Engineer: What stands out on this target is an arginine near the end of a helix: long, positively charged, and with greasy neighbours on the same surface. The target is a metalloendopeptidase from Araneidae, the orb-weaver spiders, and the binder is a 67-residue minibinder. Here are both chains.

Target sequence: MVQKWCLGVRGRIVVALAALELARNTCVRLVQRTNETDYVSLFRGDGCYSMVGRMGGEQKLSLASGGCDQVGIVIHEFMHALGFWHEQSRVDRDDYVTIRWGNIQRGTENNFQKYNTYIQQTLEEEYDYASLLHYSRRAFSRNSLPTVEPKNFVGNFIIGQRLALSPTDIRKINKLYNCTQYL

Starting binder: FDENSRILVFLKFGDVTIRLEEDEKTKKARVILIRGKERKEYRFDNLDEAQKKLLELLRELGIDVEV

Predicted structure:
């Protein structure tokens, strides 16, 4: 059956293209595992997700069939594995976005919690509306109204983009991994 | 390439193998296409040009991937 073959091949191609984007812009190389004890294991789960940072041993990264086979989405999940949290969870996010709590699906409000570690998460970079790790305007909306509203007009057109690493995303990765030749 | 090369892309499907390698010292790249018994190798000065070739080869094989 062509669908089964294409889904397997297509997923591998998208992952390879995501890995190539990291290699073009950073010193991070996603290599095929052989005997490493710490590694990321890709699988078809229920959604697109990853644990944040190195967990030790096998750690899983889910790419659901049909919904996660885009290069930018795969890079987003790899950025979580590299140790990056969502942009709108920064301690200073309230200077840049307004959270519309009344529009958030009941029981999902914790997805909008801030983190307590400012310096580790920001790497001395300004808030980035264009980050691959930024939520879209209607993330977790119960009523199709915005849940995240940028305070900058341009932010309305860019938050939630999944096309490419932003310049700030690239600098943050290169700072965290000491990729001096790429800075 | 041999002792300094790193495989960044390895795709195998049907009788097609596509490999993209980077030379870590020189930062040059190559794309290797194997189709059946035929082998073609393309060499480039950087990963940007190698990526363009990889996407061209995928398109010629009928594979269209959203970026």
């Amino acid at each position: 059956m062509v669908q089964k073959w294409c889904l397997g091949v297509r997923g591998r191609i998208v992952v390879a293209l995501a890995a190539l984007e990291l290699a073009r812009n950073t010193c991070v190389r996603l290599v095929q595992r052989t005997n490493e004890t710490d590694y990321v294991s890709l699988f078809r789960g229920d959604g697109c997700y990853s644990m944040v940072g190195r967990m030790g041993g096998e750690q899983k990264l889910s790419l659901a069939s049909g919904g996660c086979d885009q290069v930018g989405i795969v890079i987003h999940e790899f950025m979580h594995a590299l140790g990056f949290w969502h942009e709108q969870s920064r301690v200073d996010r309230d200077d840049y976005v307004t959270i519309r709590w009344g529009n958030i699906q009941r029981g999902t409000e914790n997805n909008f919690q801030k983190y307590n570690t400012y310096i580790q998460q920001t790497l001395e970079e300004e808030y980035d509306y264009a980050s691959l790790l930024h939520y879209s305007r209607r993330a977790f909306s119960r009523n199709s109204l915005p849940t995240v509203e940028p305070k900058n007009f341009v932010g309305n057109f860019i938050i939630g983009q999944r096309l490419a690493l932003s310049p700030t995303d690239i600098r943050k990765i290169n700072k965290l991994y000491n990729c001096t030749q790429y800075l | 390439f041999d002792e300094n090369s790193r495989i960044l892309v390895f795709l195998k499907f049907g009788d097609v193998t596509i490999r993209l390698e980077e030379d870590e010292k020189t930062k040059k790249a190559r794309v290797i296409l194997i189709r059946g018994k035929e082998r073609k190798e393309y060499r480039f000065d950087n990963l940007d040009e190698a990526q363009k070739k990889l996407l061209e080869l995928l398109r010629e094989l009928g594979i269209d991937v959203e970026v």

Engineer: Which arginine is it, and what does the starting binder do with it?

Analyst: It is the target's R24. The binder's D48, on its helix, forms a salt bridge with it, and the binder's Q51 hydrogen-bonds to it. Nearby, the binder's L54, L55, L58 and V65 cover the target's L17 and I13, while its E22 pairs with the target's R29. Every binding call here rests on a score predicted for the interface, and the structures are models too; nothing is measured.

Engineer: I'm wondering whether K12D with V67I makes this a weaker binder. Position 12 is on the first strand, 67 at the tail.

Analyst: Not weaker, just equivalent, by prediction, so the incumbent stays. The binder's K12 uses its backbone to hydrogen-bond to the target's R12, and D12 does the same. V67 sits loosely near the target's V71 and L163; I67 lies against L17 and E21 instead. The binder's F13 also gains the target's I13, but D64 loses its backbone hydrogen bond to R10. Perhaps the added greasy contact and the lost bond offset each other.

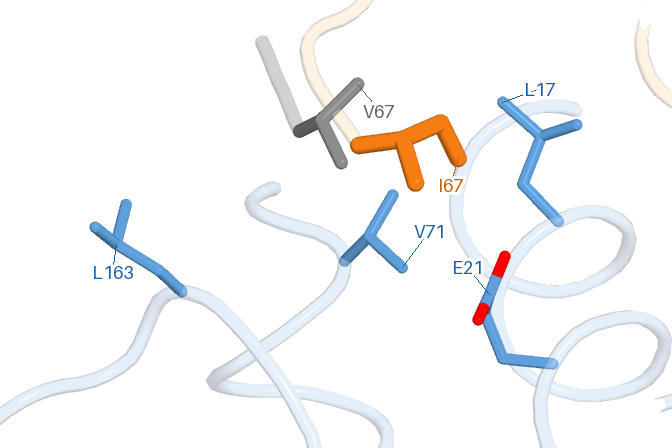
Close-up of V67I near the target's L17, E21, V71 and L163, with the old side chain gray, the new one orange and the target's residues blue. Only one of the repeated predictions is pictured each time, with dashes for its possible hydrogen bonds; the description keeps to bonds found in a majority of the models.

Engineer: What's D48N plus D64L likely to do to binding?

Analyst: Likely diminish it, and by a lot, so neither mutation is kept. In the incumbent, the binder's D48 pairs with the target's R24, and the D64 backbone bonds to R10. For this mutant the model finds no arrangement it can trust, so there are no new contacts to read. Asparagine is about the size of aspartate but has no charge, so losing the salt bridge may contribute. The two mutations come together, and the share of each is unknown.

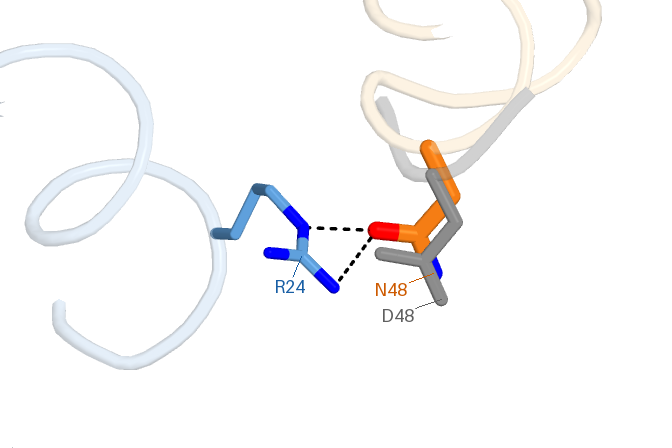
Close-up of D48N and the target's R24.

Engineer: Is the interaction likely to be reinforced by V9I, on the first strand?

Analyst: No, likely left as is, and the incumbent doesn't change. The binder's V9 rests on the target's A16. In the mutant the whole binder sits differently, and I9 meets L17 and V71. Both side chains are greasy and so are both sets of neighbours, which may be why the prediction comes out level.

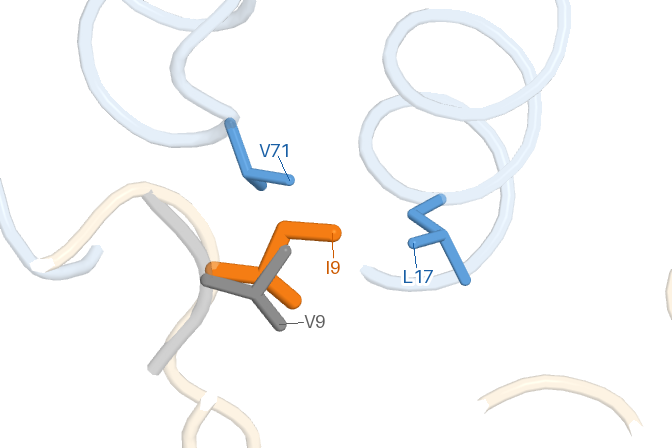
Close-up of V9I with the target's L17 and V71, the old binder laid onto the new pose.

Engineer: Does V65I, in the loop after the helix, make a weaker binder?

Analyst: Not weaker; stronger, in fact, by prediction. The binder's V65 touches the target's L17, whereas I65 reaches R10, I13 and V14 as well. D64 loses its backbone hydrogen bond to R10, yet the mutant still comes out ahead. Isoleucine is one carbon larger than valine, and that extra greasy bulk probably fills the site better. V65I is in the incumbent from here on.

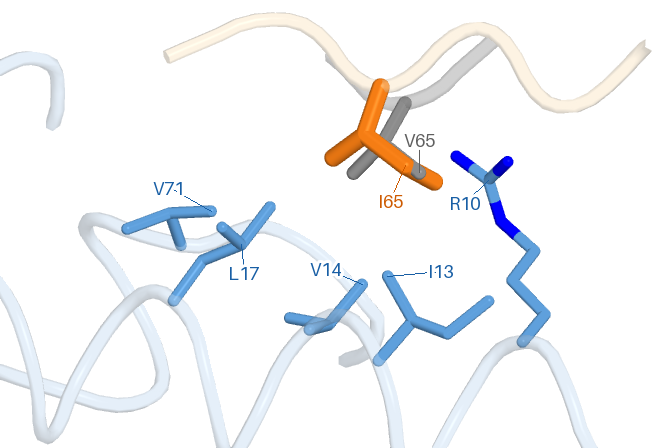
Close-up of V65I among the target's R10, I13, V14, L17 and V71.

Engineer: On top of that, what are K27Y and E66P likely to do? Position 27 is on the third strand, 66 in the tail loop.

Analyst: Likely enhance binding. The binder's K27 puts a positive charge close to the target's R29, which is also positive. Y27 is neutral and lies lightly near R29 and Q181. Residue 66 stays at the edge of V71 either way. Relief from the charge repulsion is a plausible reason, but the gain belongs to the pair. Both mutations join the incumbent.

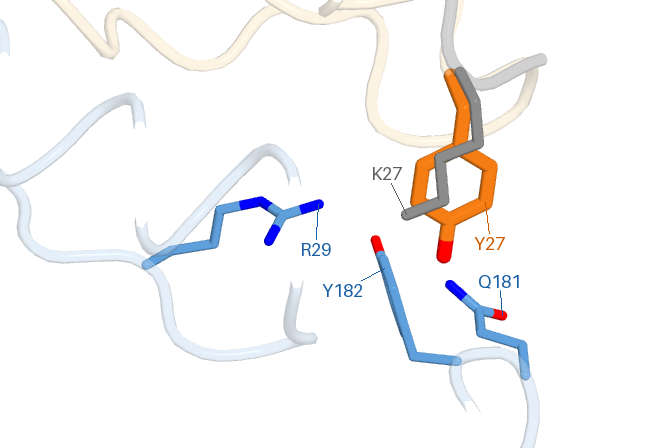
Close-up of K27Y near the target's R29, Q181 and Y182.

Engineer: Is the interaction likely to be reinforced by L8I, K12L, L47F and I65L together?

Analyst: No, likely undermined, and severely; the incumbent stands. The binder takes up a different pose. I8 leaves the neighbourhood of the target's L20, A23 and R29 for Q70 and V71, and the backbone bond from position 12 moves from R12 to R24. On the helix, L47 covers A23 and R24, but F47 lands on R10. L65 keeps only L20, where I65 has R10, I13, V14 and L17. All four residues remain greasy or become so, which suggests that shape matters here as well as greasiness. No single mutation can be blamed.

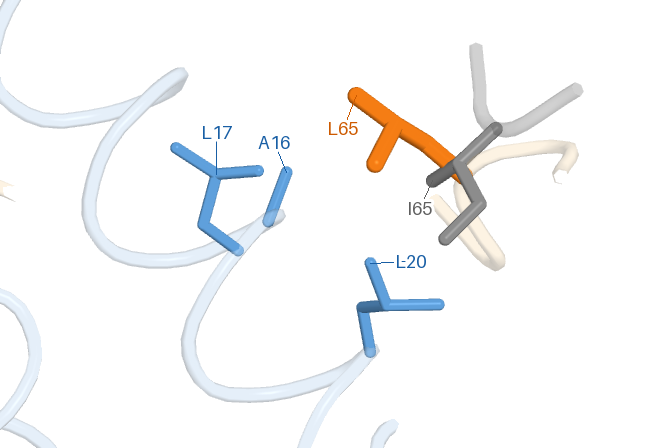
Close-up of I65L with the target's A16, L17 and L20, the old binder laid onto the new pose.

Engineer: Does the set R6L, K12E, Y42F and Q51R give a weaker binder?

Analyst: Not weaker; it is predicted to be stronger, and all four mutations are carried forward. On the first strand, the binder's R6 lies over the target's R29 and V31 with its charge close to R29's. L6 covers the same two residues without that charge. E12 keeps the backbone bond to R12, and position 42 has no steady contact before or after. On the helix, Q51 hydrogen-bonds to E21 and R24; R51 forms a salt bridge with E21, though its charge also sits near R24's. Y27 gains a hydrogen bond to Q181, while L54 and V67 lose contacts with L17. Better-matched charges may help, but the credit can't be divided.

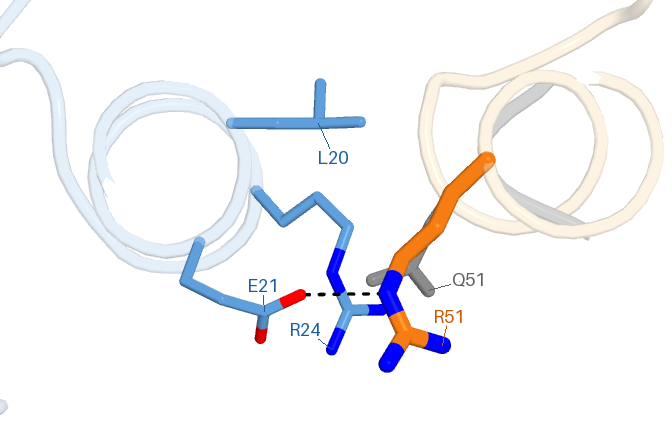
Close-up of Q51R with the target's L20, E21 and R24.

Engineer: What's the pair I7Y and L58W likely to do?

Analyst: Likely diminish binding, by a wide margin, so the incumbent is unchanged. On the first strand, I7 is near the target's V31, and Y7 bonds backbone to backbone with Q32. On the helix, W58 covers I13, as L58 does, and adds L17. The binder's V9 and P66 pick up contacts too. Against that, L11 loses I13, and Y27 loses Q181 altogether. Two bulkier aromatic side chains may be displacing good contacts elsewhere, though the model can't say which is responsible.

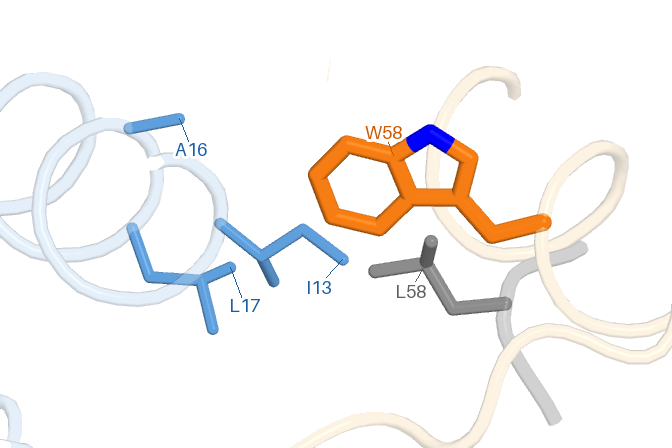
Close-up of L58W with the target's I13, A16 and L17.

Engineer: Is the interaction likely to be reinforced by D15N and E24K, both in loops?

Analyst: No, likely left as is, and the incumbent stays. Neither position has a steady target contact before or after. Even E24K, which swaps a negative charge for a positive one, makes no predicted difference, probably because it is too far from the target to matter.

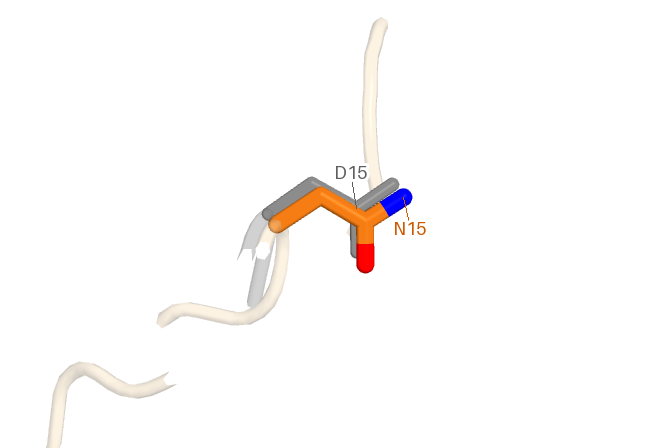
Close-up of D15N, with no target residue close enough to be drawn.

Engineer: Does Y27S, on its own, make a weaker binder?

Analyst: Yes, a weaker binder, by prediction, so Y27 remains. In the incumbent, Y27 lies against the target's Q181 and hydrogen-bonds to it. S27 has no steady contact with the target. Serine can hydrogen-bond too, but it is much smaller and probably falls short. Because this mutation stands alone, the loss can be put down to it.

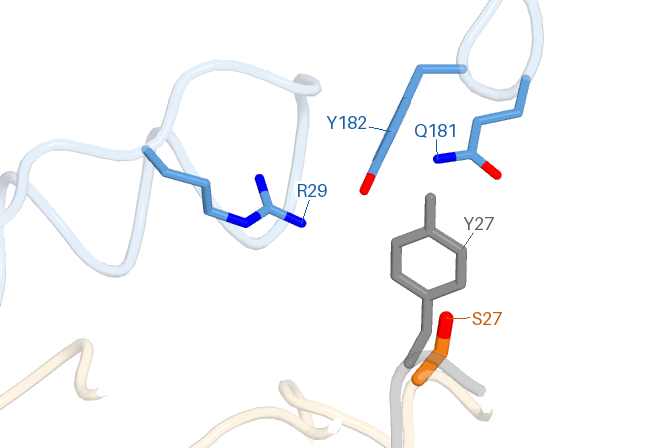
Close-up of Y27S near the target's R29, Q181 and Y182.

Engineer: What's L11F with D48N likely to do to binding?

Analyst: Likely diminish it, heavily; neither is kept. On the first strand, L11 covers the target's R12 and I13, but F11 keeps only I13. On the helix, N48 still hydrogen-bonds to R24, in place of D48's salt bridge. The binder's L6 also loses V31. A neutral partner is probably a poorer match for R24's charge, but L11F could be just as much to blame.

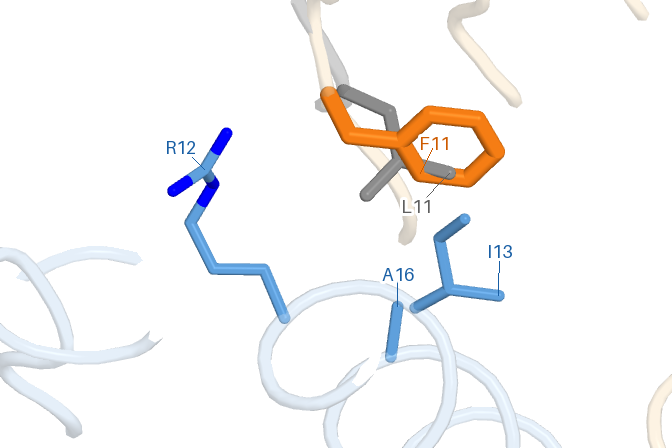
Close-up of L11F with the target's R12, I13 and A16.

Engineer: Is the interaction likely to be reinforced by I7R and F13L, both on the first strand?

Analyst: No, likely undermined, so the incumbent holds. R7 stays near the target's V31, as I7 does. The binder's F13 lies on the target's V9, while L13 shifts to I13. E12 also loses its backbone bond to R12. One possible reason is that R7 adds positive charge to a site already rich in arginine, but the two mutations aren't separated.

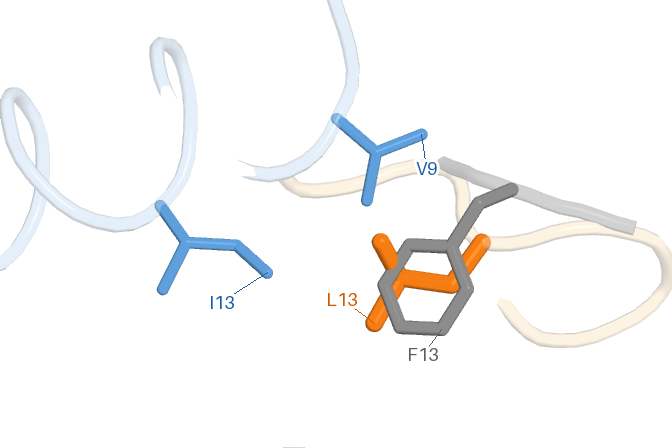
Close-up of F13L with the target's V9 and I13.

Engineer: And I7M, V9Y, F13W and Y27V together: a weaker binder?

Analyst: Yes, much weaker, by prediction, and none is adopted. The incumbent has V9 on the target's A16, F13 on V9, Y27 on Q181, and I7 near V31. The model offers no dependable placement for the mutant. Valine can't form the side-chain hydrogen bond that Y27 makes, which may be part of the loss; the rest can't be assigned.

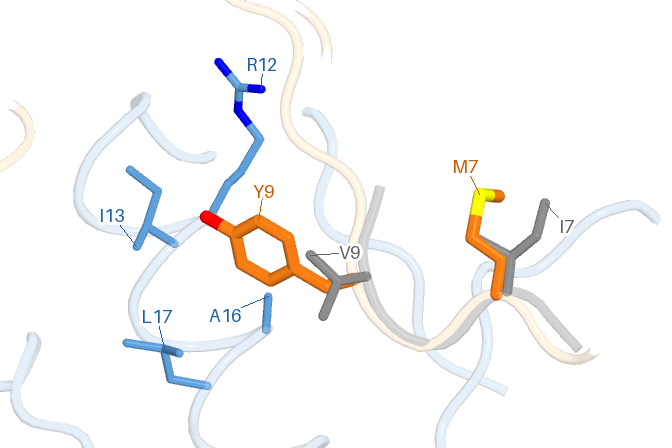
Close-up of V9Y and I7M with the target's R12, I13, A16 and L17, the variant laid onto the earlier design's pose.

Engineer: What are F10L, E22Q, L54Y and I65M likely to do?

Analyst: Likely diminish binding, again by a lot, so the incumbent stays. F10 sits near the target's Q32, E22 pairs with R29, L54 lies close to L17 and L20, and I65 covers R10, I13, V14 and L17. No reliable pose emerges for the mutant. Glutamine lacks the charge that E22 offers R29, a likely cost, but only one of four changes.

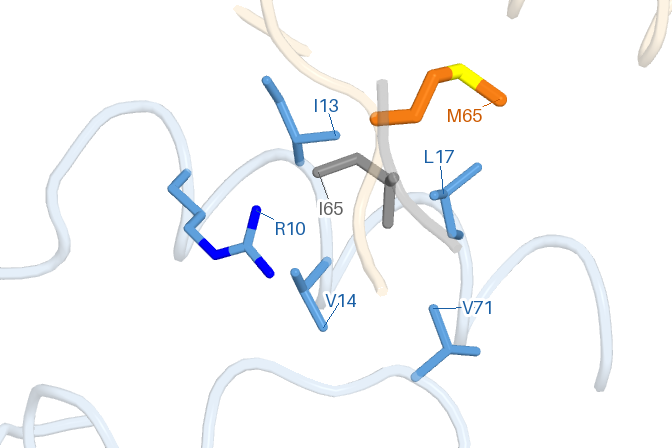
Close-up of I65M with the target's R10, I13, V14, L17 and V71.

Engineer: Is the interaction likely to be reinforced by F10L and V67G?

Analyst: No, likely undermined; both are dropped. F10 is only lightly placed near the target's Q32, and V67 near L17 and V71. Neither L10 nor G67 has a steady contact. Glycine has no side chain to offer those greasy neighbours, which may explain some of the drop.

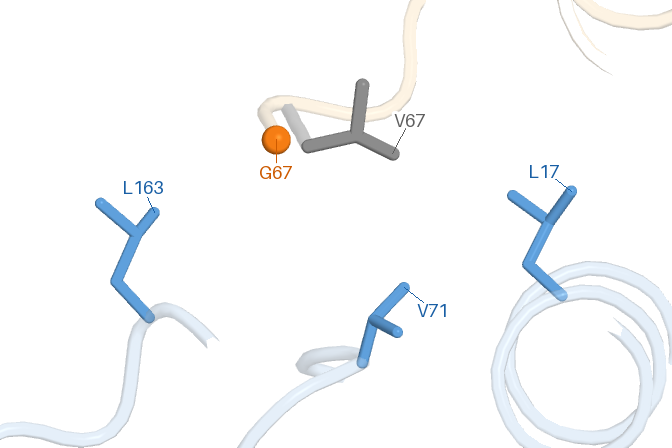
Close-up of V67G near the target's L17, V71 and L163.

Engineer: So which design is the overall best?

Analyst: The incumbent carrying V65I, K27Y, E66P, R6L, K12E, Y42F and Q51R. It is predicted to bind far better than the start, with a confidently modelled interface.

Final binder: FDENSLILVFLEFGDVTIRLEEDEKTYKARVILIRGKERKEFRFDNLDEARKKLLELLRELGIDIPV

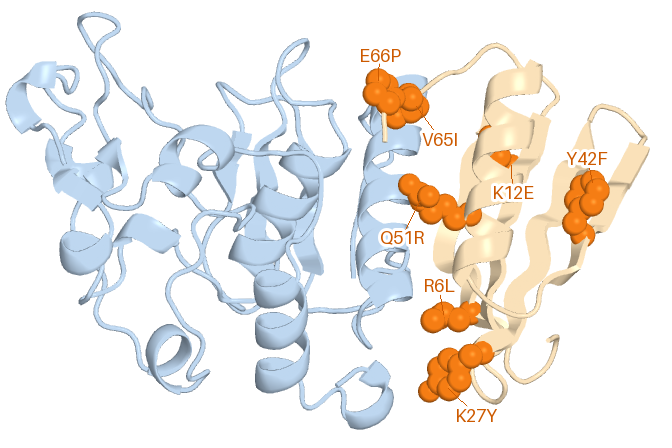
The whole final complex, with the target pale blue, the binder pale orange, and the side chains that differ from the start as orange spheres.

Engineer: What does this target want from a binder?

Analyst: The predictions favor greasy side chains of the right shape over the target's helices, framed by charges that answer its own. At binder position 65, isoleucine beats valine in a clean comparison; leucine and methionine appear only in losing sets. Position 9 accepts valine or isoleucine equally. Leucine suits 11, 47 and 58, where the larger aromatics tried all arrive in sets that lose badly.

For charge, the predictions favor an acid at 48 for R24 and at 22 for R29. The neutral replacements fare far worse, though always with other mutations alongside. Arginine at 51 can pair with E21, and leucine at 6 covers R29 and V31 without adding positive charge; both come from one winning set. Position 12 seems to work through its backbone, and aspartate or glutamate there keeps that bond.

Position 27 wants tyrosine, which reaches Q181 where serine does not. What to avoid is positive charge facing R29, side chains too small to reach their neighbours, and several swaps at once in the greasy core. Positions 15 and 24, away from the target, look free to vary.